# Antibody replacements against protein C10

The target is protein C10 from Microgastrinae: MASVTTFNADTAKAALNDVLLALNAPENVQKLSEAKESSGNEMMKMMQFIFPIVTQIQMDVIKKYGFSEGREGTIQFAQFIRTLEREDPEIARLHNQVRSYFLPSVASSPSAEASL

The starting Fv, numbered sequentially along each chain: VH: EVQLVQSGGGLVKPGGSLRLSCAASGITFSKYFMSWVRQAPGKGLEWVSVILLEGDTTYADSVKGRFTISRDNSKNTLYLQMNSLRAEDTAVYYCARHRENKTFSFALDYWGQGTLVTVSS VL: DIQMTQSPSSLSASVGDRVTITCRASQSFIDSANWYQQKPGKAPKLLIYATSKLQSGVPSRFSGSGSETEFTLTISSLHPDDFATYYCQQFNVFFRFTFGQGTKVEIK

Folding the sequences together gives this model.
Amino acid sequence: MASVTTFNADTAKAALNDVLLALNAPENVQKLSEAKESSGNEMMKMMQFIFPIVTQIQMDVIKKYGFSEGREGTIQFAQFIRTLEREDPEIARLHNQVRSYFLPSVASSPSAEASL
Amino acid sequence: EVQLVQSGGGLVKPGGSLRLSCAASGITFSKYFMSWVRQAPGKGLEWVSVILLEGDTTYADSVKGRFTISRDNSKNTLYLQMNSLRAEDTAVYYCARHRENKTFSFALDYWGQGTLVTVSS
Amino acid sequence: DIQMTQSPSSLSASVGDRVTITCRASQSFIDSANWYQQKPGKAPKLLIYATSKLQSGVPSRFSGSGSETEFTLTISSLHPDDFATYYCQQFNVFFRFTFGQGTKVEIK
Repeated sequence: MASVTTFNADTAKAALNDVLLALNAPENVQKLSEAKESSGNEMMKMMQFIFPIVTQIQMDVIKKYGFSEGREGTIQFAQFIRTLEREDPEIARLHNQVRSYFLPSVASSPSAEASL
Repeated sequence: EVQLVQSGGGLVKPGGSLRLSCAASGITFSKYFMSWVRQAPGKGLEWVSVILLEGDTTYADSVKGRFTISRDNSKNTLYLQMNSLRAEDTAVYYCARHRENKTFSFALDYWGQGTLVTVSS
Repeated sequence: DIQMTQSPSSLSASVGDRVTITCRASQSFIDSANWYQQKPGKAPKLLIYATSKLQSGVPSRFSGSGSETEFTLTISSLHPDDFATYYCQQFNVFFRFTFGQGTKVEIK
């Protein structure tokens, strides 16, 4: 596992920007669009398809910054970003942009609150 | 109206097996993620496993490789197959439904009554 | 996985008191937490979903707030019926779910 002593505010900004660049690459934009389309506008299904795609893209990027691939590395990355963003508004801004790929904006609907 | 009715608990020796069932009524069962959540005597809630749409599953590390979650949508029934049981698996097991929601919370809005599993020599 | 730490682990309060329970999560990808009430011998009951939204049938004295990694459940005026244990809960992008260790509320 890579040492966490080398991950700081500057490398966090670089990592988040690299994730955003990867998310916006034409191949990945197409993958995400196809996943959204195949979900048939069902929010649970959309998240079931979207989370693995976005997570894999992020994992491939953060390996370059010393995080292990997989669940452990992804969680560790999130923990470091959480800590750094408290003191750095630019990290918080970049992080919010990445988060929007996991948690797209959704109009409120009665079905979400009246689920049976 | 929505009901989750559980069965299949009991006493079993270490190394044994048991299958829990959770029959759903009052909902379109196939549209929901479903979880098993357990509670050891005097302890807090511990998530065990979820089954997603189209058969994908995840497991808590403490049960992975020993427990298998499954569902039969034609019978509106959720299952937990528990193998290689250990004393620390002793708990009340709940099935629970993840609400369909646009808020990305995946909260557990309906719960079964609980089924006691005791693993004892 | 997400680690959820509740504070306090237990508390004693009088009817009418304002009660606050805090939950701290280890990750910030999911800006949302759910809250459950459990009475002895019963299944848990959903109180609050999506941090601040009240589940149908839950009294308005319950409210939730917070963001990112710090979430709060508040009972504005404690009722005898609120004697229970309360759990926060979150999930991660790997579809794994975590409960806090629980907060037992005892009525004086």

All structures and effects of replacements are inferred from computer predictions, not measured.

## VH F29L

Problem: Is any binding benefit predicted from VH F29L?

Solution: No benefit, no harm. Neither side chain makes lasting contact with the target, and the starting design stays.

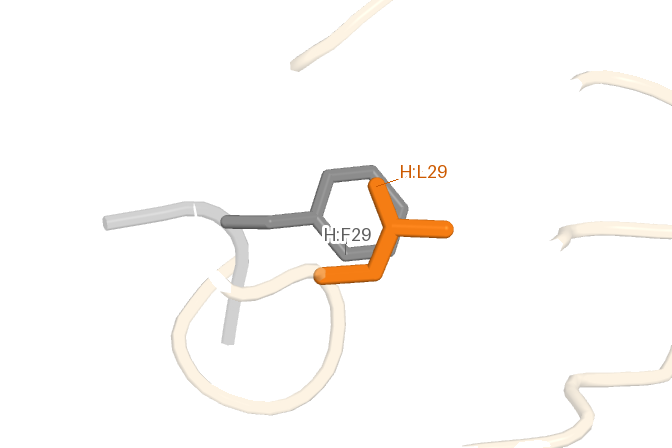
VH F29L, old side chain gray and new orange, with no target residue (blue in other close-ups) near enough to draw. Each close-up shows one of several predicted models, with close polar atoms joined by dashes; some don't hold up in repeat predictions, and the text doesn't count them.

## VH F104P

Problem: Is the VH F104P mutant predicted to bind more strongly?

Solution: Yes, the prediction improves, and proline is kept. This CDR-H3 position still touches target M43, M47 and L103 but leaves target P104. Salt bridges form from VH K31 to target E42 and VL D31 to target R82. Proline's constrained backbone may help reseat the antibody.

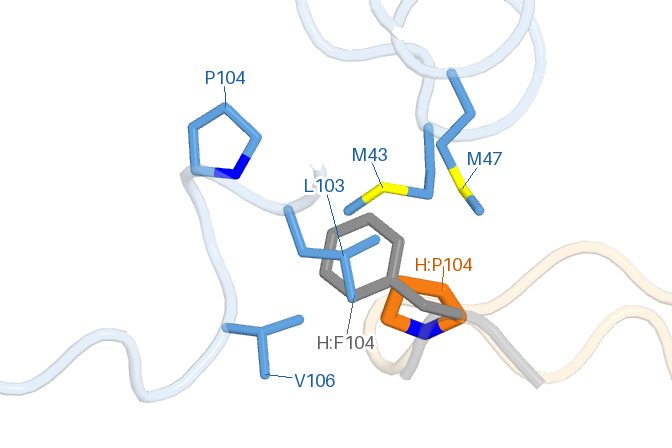
VH F104P beside target M43, M47, L103 and P104.

## VH K31H with VL I30L, D31Q and F95M

Problem: Is predicted binding diminished in this mutant?

Solution: Yes, greatly, so it is dropped. VH H31 loses the salt bridge to target E42, and VL Q31 those to target R82 and R99. VL M95 keeps target F51 but loses M47 and Q48, while VL L30 retains target L103. Lost charge pairing and packing may both matter, but no replacement is isolated.

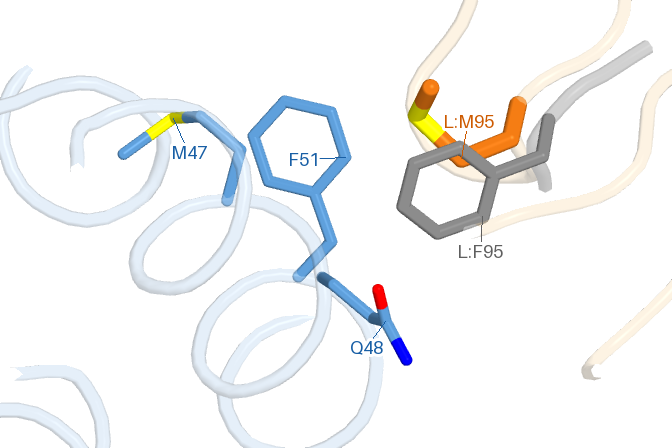
VL F95M beside target M47, Q48 and F51.

## VH T103I

Problem: Tell me whether VH T103I affects modelled binding.

Solution: It doesn't appear to. Neither residue at this CDR-H3 position engages the target consistently, and threonine stays.

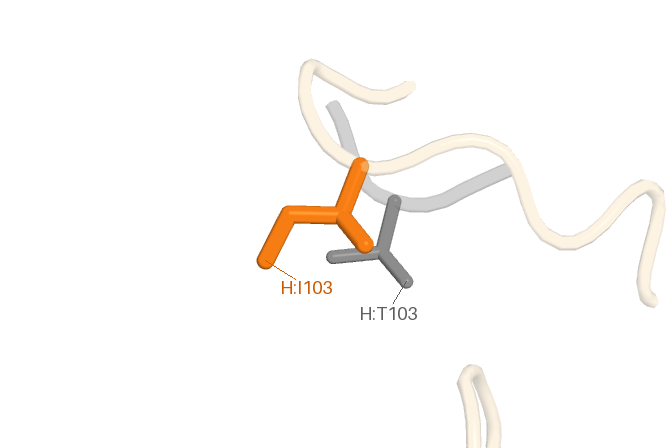
VH T103I, with no target residue close enough to show.

## VH L53E

Problem: How does the VH L53E mutant compare with the best design so far?

Solution: It is predicted to bind more weakly, so leucine stays. This CDR-H2 leucine lies against target M44 and K45, with a backbone hydrogen bond to Q48. Glutamate keeps only K45 and approaches the likewise negative target E42, which loses its bridge to VH K31. Repulsion is a plausible cause.

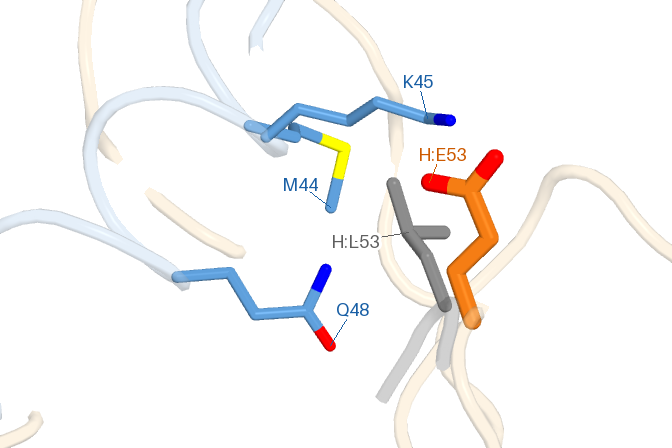
VH L53E beside target M44, K45 and Q48.

## VH K102D with VL F29I, N92D and R96I

Problem: Would you expect this mutant to bind more tightly or more loosely?

Solution: More tightly, by prediction, and all four replacements carry forward. In CDR-L3, VL D92 gains a salt bridge to target R71, while VL I96 still rests against R71 without the former positive charge. VL I29 trades target R99 and F102 for A78, and VH position 102 remains peripheral. Better charge matching around R71 may outweigh salt bridges lost by VH K31 and D61, though the credit cannot be divided.

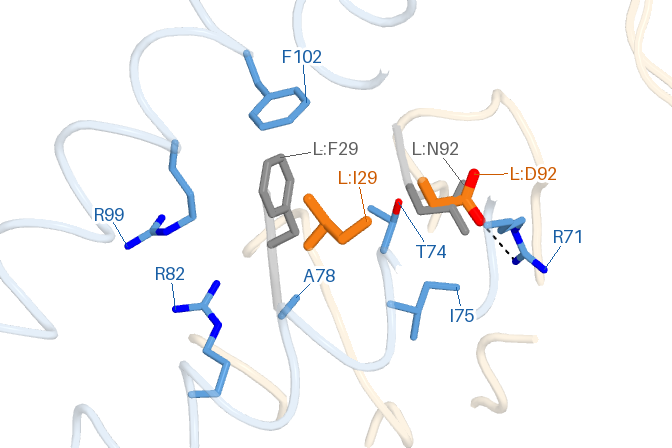
VL F29I and N92D among target residues including R71, A78, R99 and F102.

## VH E54D

Problem: Any predicted benefit from VH E54D?

Solution: None, but no harm. The shorter acid swaps a salt bridge with target K45 for a hydrogen bond and packing with target Q48, perhaps an even trade. Glutamate stays.

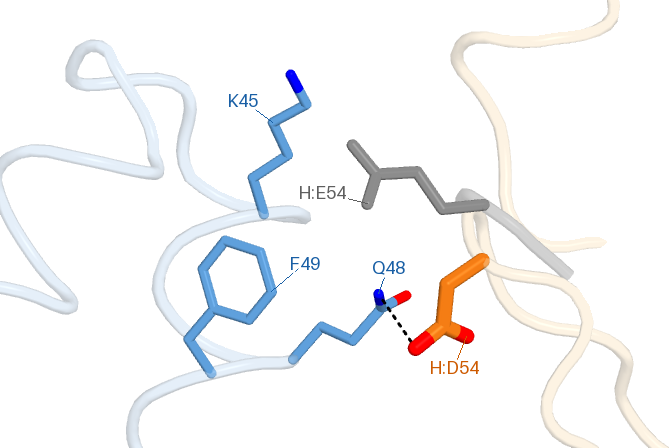
VH E54D beside target K45, Q48 and F49.

## VL F94V

Problem: Is the VL F94V mutant predicted to bind more strongly?

Solution: No, predicted binding is far weaker. Phenylalanine, which stays, spans target T55, G70, R71 and T74. Valine may be too small for that site, but the mutant cannot be placed reliably, so its contacts are unknown.

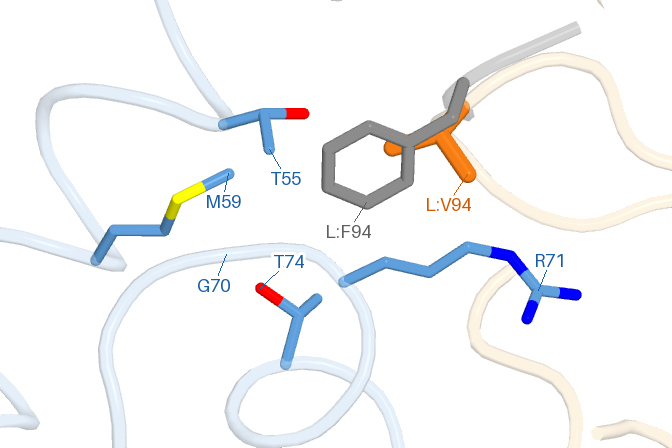
VL F94V with target T55, M59, G70, R71 and T74.

## VH R99N and F106W with VL F91Y and F95M

Problem: Do these replacements diminish computed binding?

Solution: Yes, sharply, and none is kept. VH W106 retains target M47 but exchanges M44 for F51. VL Y91 loses target F51, and VL M95 loses both Q48 and F51. VH position 99 only grazes target M44 either way. The hydrophobic cluster seems disrupted, with no single replacement clearly responsible.

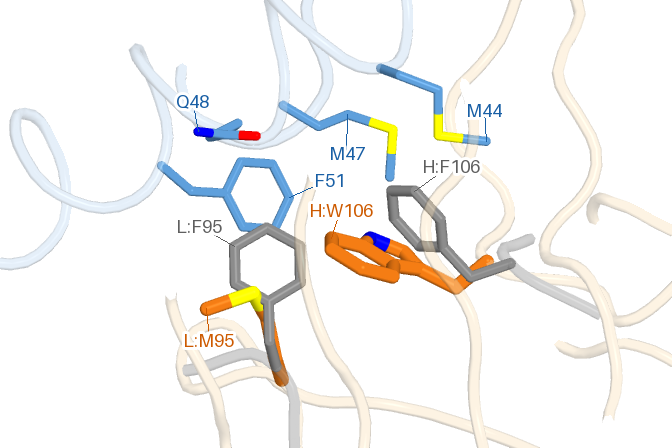
VH F106W and VL F95M beside target M44, M47, Q48 and F51.

## VH E54F

Problem: Tell me whether VH E54F affects predicted binding.

Solution: Apparently not. The ring lies against target K45 and F49, which may offset the lost salt bridge to K45. Glutamate stays, though its charge looks dispensable.

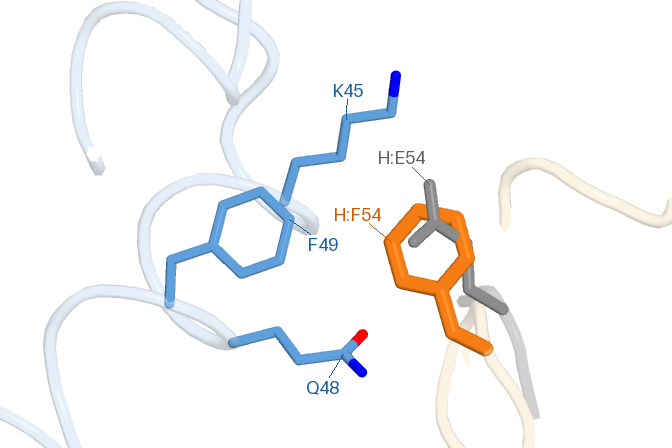
VH E54F beside target K45, Q48 and F49.

## VH F106L

Problem: Describe how the VH F106L mutant compares with the best design so far.

Solution: It is predicted to bind more tightly, and leucine is adopted. Contacts with target M44 and M47 persist. VL F91 shifts from target F51 to M47, VL F95 also reaches M47, and VH E54 meets target F49. The smaller side chain may let its neighbours settle closer.

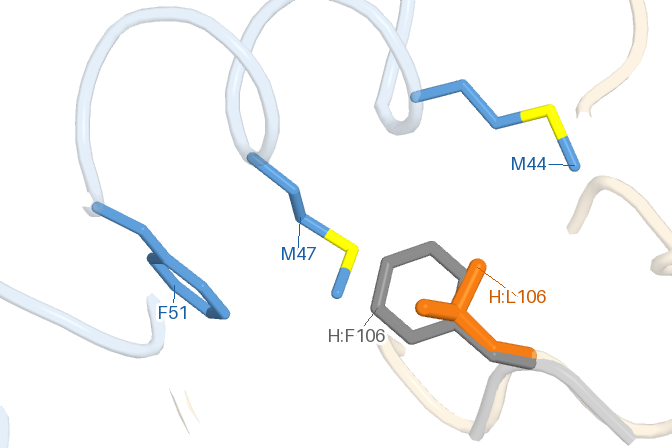
VH F106L beside target M44, M47 and F51.

## VH T103I, revisited

Problem: Would you expect VH T103I to tighten or loosen binding in the best design so far?

Solution: Neither; the prediction is about the same. Both residues still lack a steady target partner, and threonine remains.

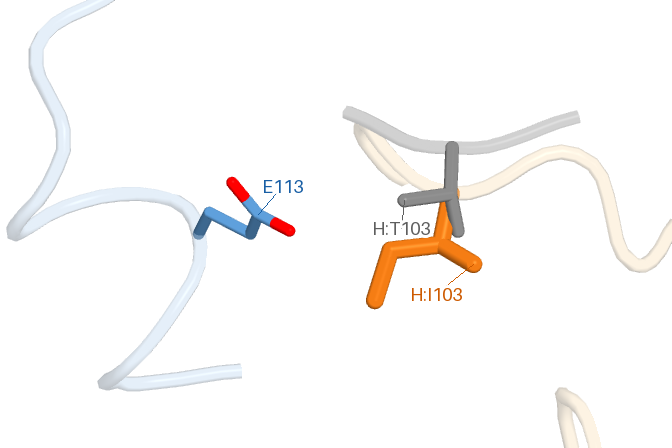
VH T103I with target E113.

## VH L52I with VL I30F, D92Y and I96F

Problem: Any predicted benefit from this combination?

Solution: None. It is a large predicted liability and is discarded. VL Y92 gives up the salt bridge to target R71 and touches I75. VL F30 gains packing against target F51, F102 and L103, while VH I52 retains target Q48 and VL F96 retains R71. Losing the acid or adding three rings may be costly, even though VH D61 regains its bridge to R71.

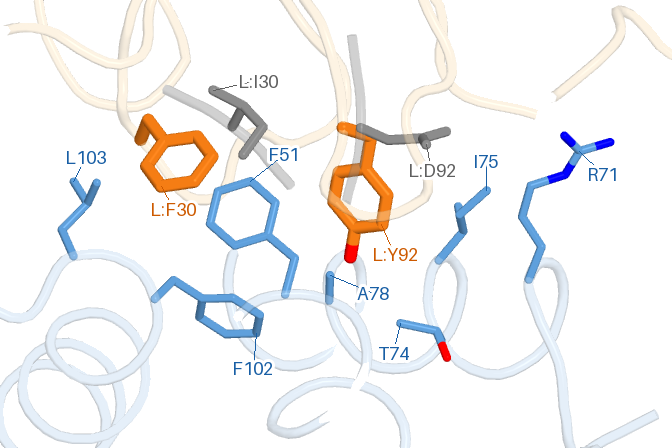
VL I30F and D92Y among target residues including F51, R71, I75, F102 and L103.

## VH P104A

Problem: Is the VH P104A mutant predicted to bind more strongly?

Solution: No, it appears comparable, and proline stays. Alanine keeps target M47 but loses L103. Proline's earlier gain may therefore owe more to removing phenylalanine's bulk than to rigidity.

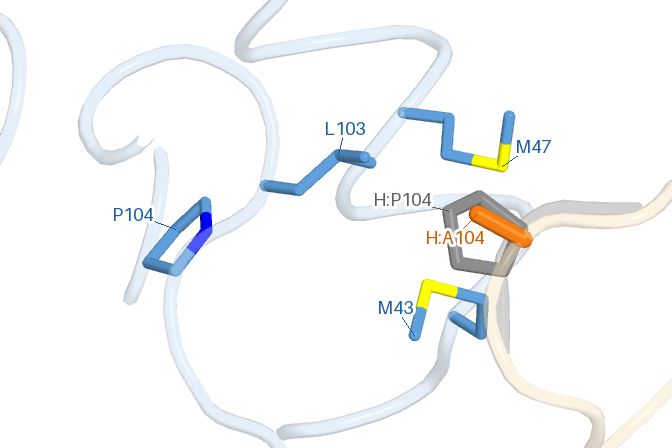
VH P104A beside target M43, M47, L103 and P104.

## VL D31E

Problem: Is modelled binding diminished by VL D31E?

Solution: No, it is about the same. Either acid in CDR-L1 pairs with target R82 and R99, suggesting that charge matters more than length. Aspartate stays.

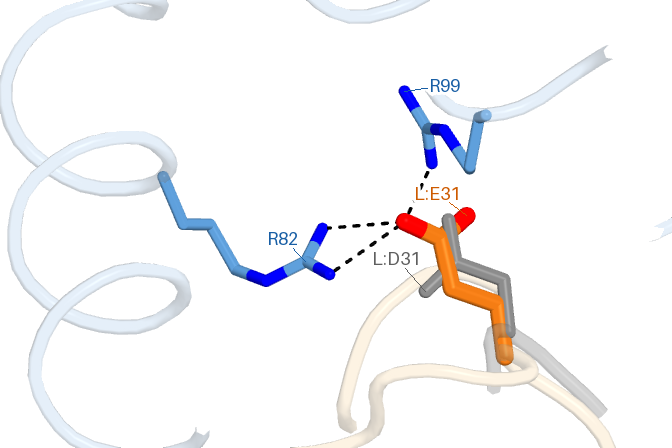
VL D31E beside target R82 and R99.

## VL F94L

Problem: Tell me whether VL F94L affects predicted binding.

Solution: It seems to: computed binding weakens, so phenylalanine stays. Leucine holds target T55, M59 and R71 but loses G70 and T74, and VL F95 slips off target Q48. Together with valine's result, this suggests that the site needs the ring's reach.

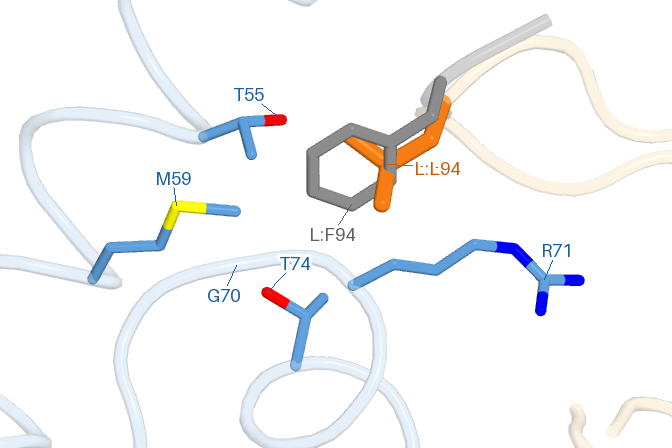
VL F94L beside target T55, M59, G70, R71 and T74.

## VH L53I

Problem: How does the VH L53I mutant compare with the best design so far?

Solution: It is predicted to bind about as well, and leucine stays. Isoleucine preserves the contact with target K45 and the backbone hydrogen bond to Q48, and adds M44. Unlike glutamate, it brings no charge near target E42, which may explain the tolerance.

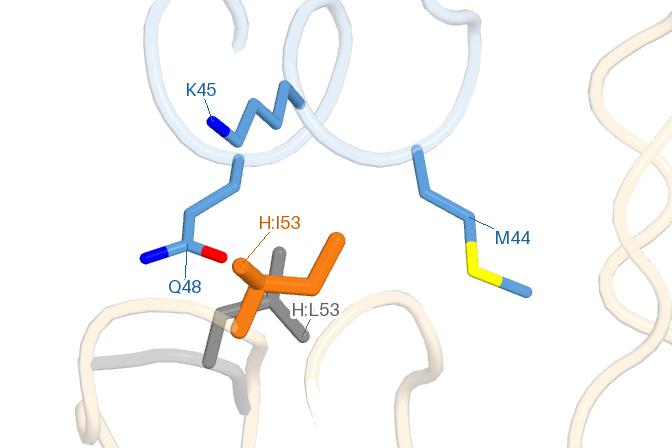
VH L53I beside target M44, K45 and Q48.

## The final design and what the target favors

The overall best carries VH K102D, F104P and F106L with VL F29I, N92D and R96I. It is predicted to bind far better than the start, with a confidently modelled interface.

Its sequence: VH: EVQLVQSGGGLVKPGGSLRLSCAASGITFSKYFMSWVRQAPGKGLEWVSVILLEGDTTYADSVKGRFTISRDNSKNTLYLQMNSLRAEDTAVYYCARHRENDTPSLALDYWGQGTLVTVSS VL: DIQMTQSPSSLSASVGDRVTITCRASQSIIDSANWYQQKPGKAPKLLIYATSKLQSGVPSRFSGSGSETEFTLTISSLHPDDFATYYCQQFDVFFIFTFGQGTKVEIK

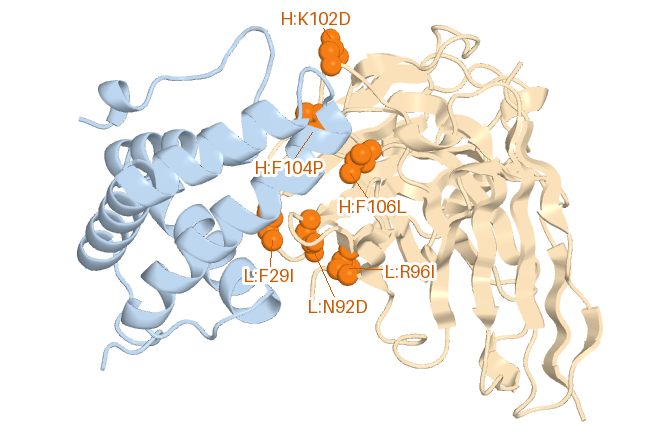
The final complex, target pale blue and binder pale orange, with side chains changed from the start as orange spheres.

The predictions favor a hydrophobic centre: phenylalanine at VL 94 against target T55, M59 and T74, VL F91 and F95 around target M47, leucine at VH 106, and compact proline or alanine at VH 104. Around it, the favored designs offer acids to target arginines, VL 31 to R82 and R99 and VL 92 to R71, with an uncharged VL 96. The evidence for those charges, and for VL F91 and F95, comes mainly from combined replacements.

VH 53 does best with leucine or isoleucine, while VH 29, 54 and 103 tolerate the replacements tried. The predictions argue against an acid at VH 53, a smaller side chain at VL 94, and combinations that strip the VL salt bridges or crowd the hydrophobic centre.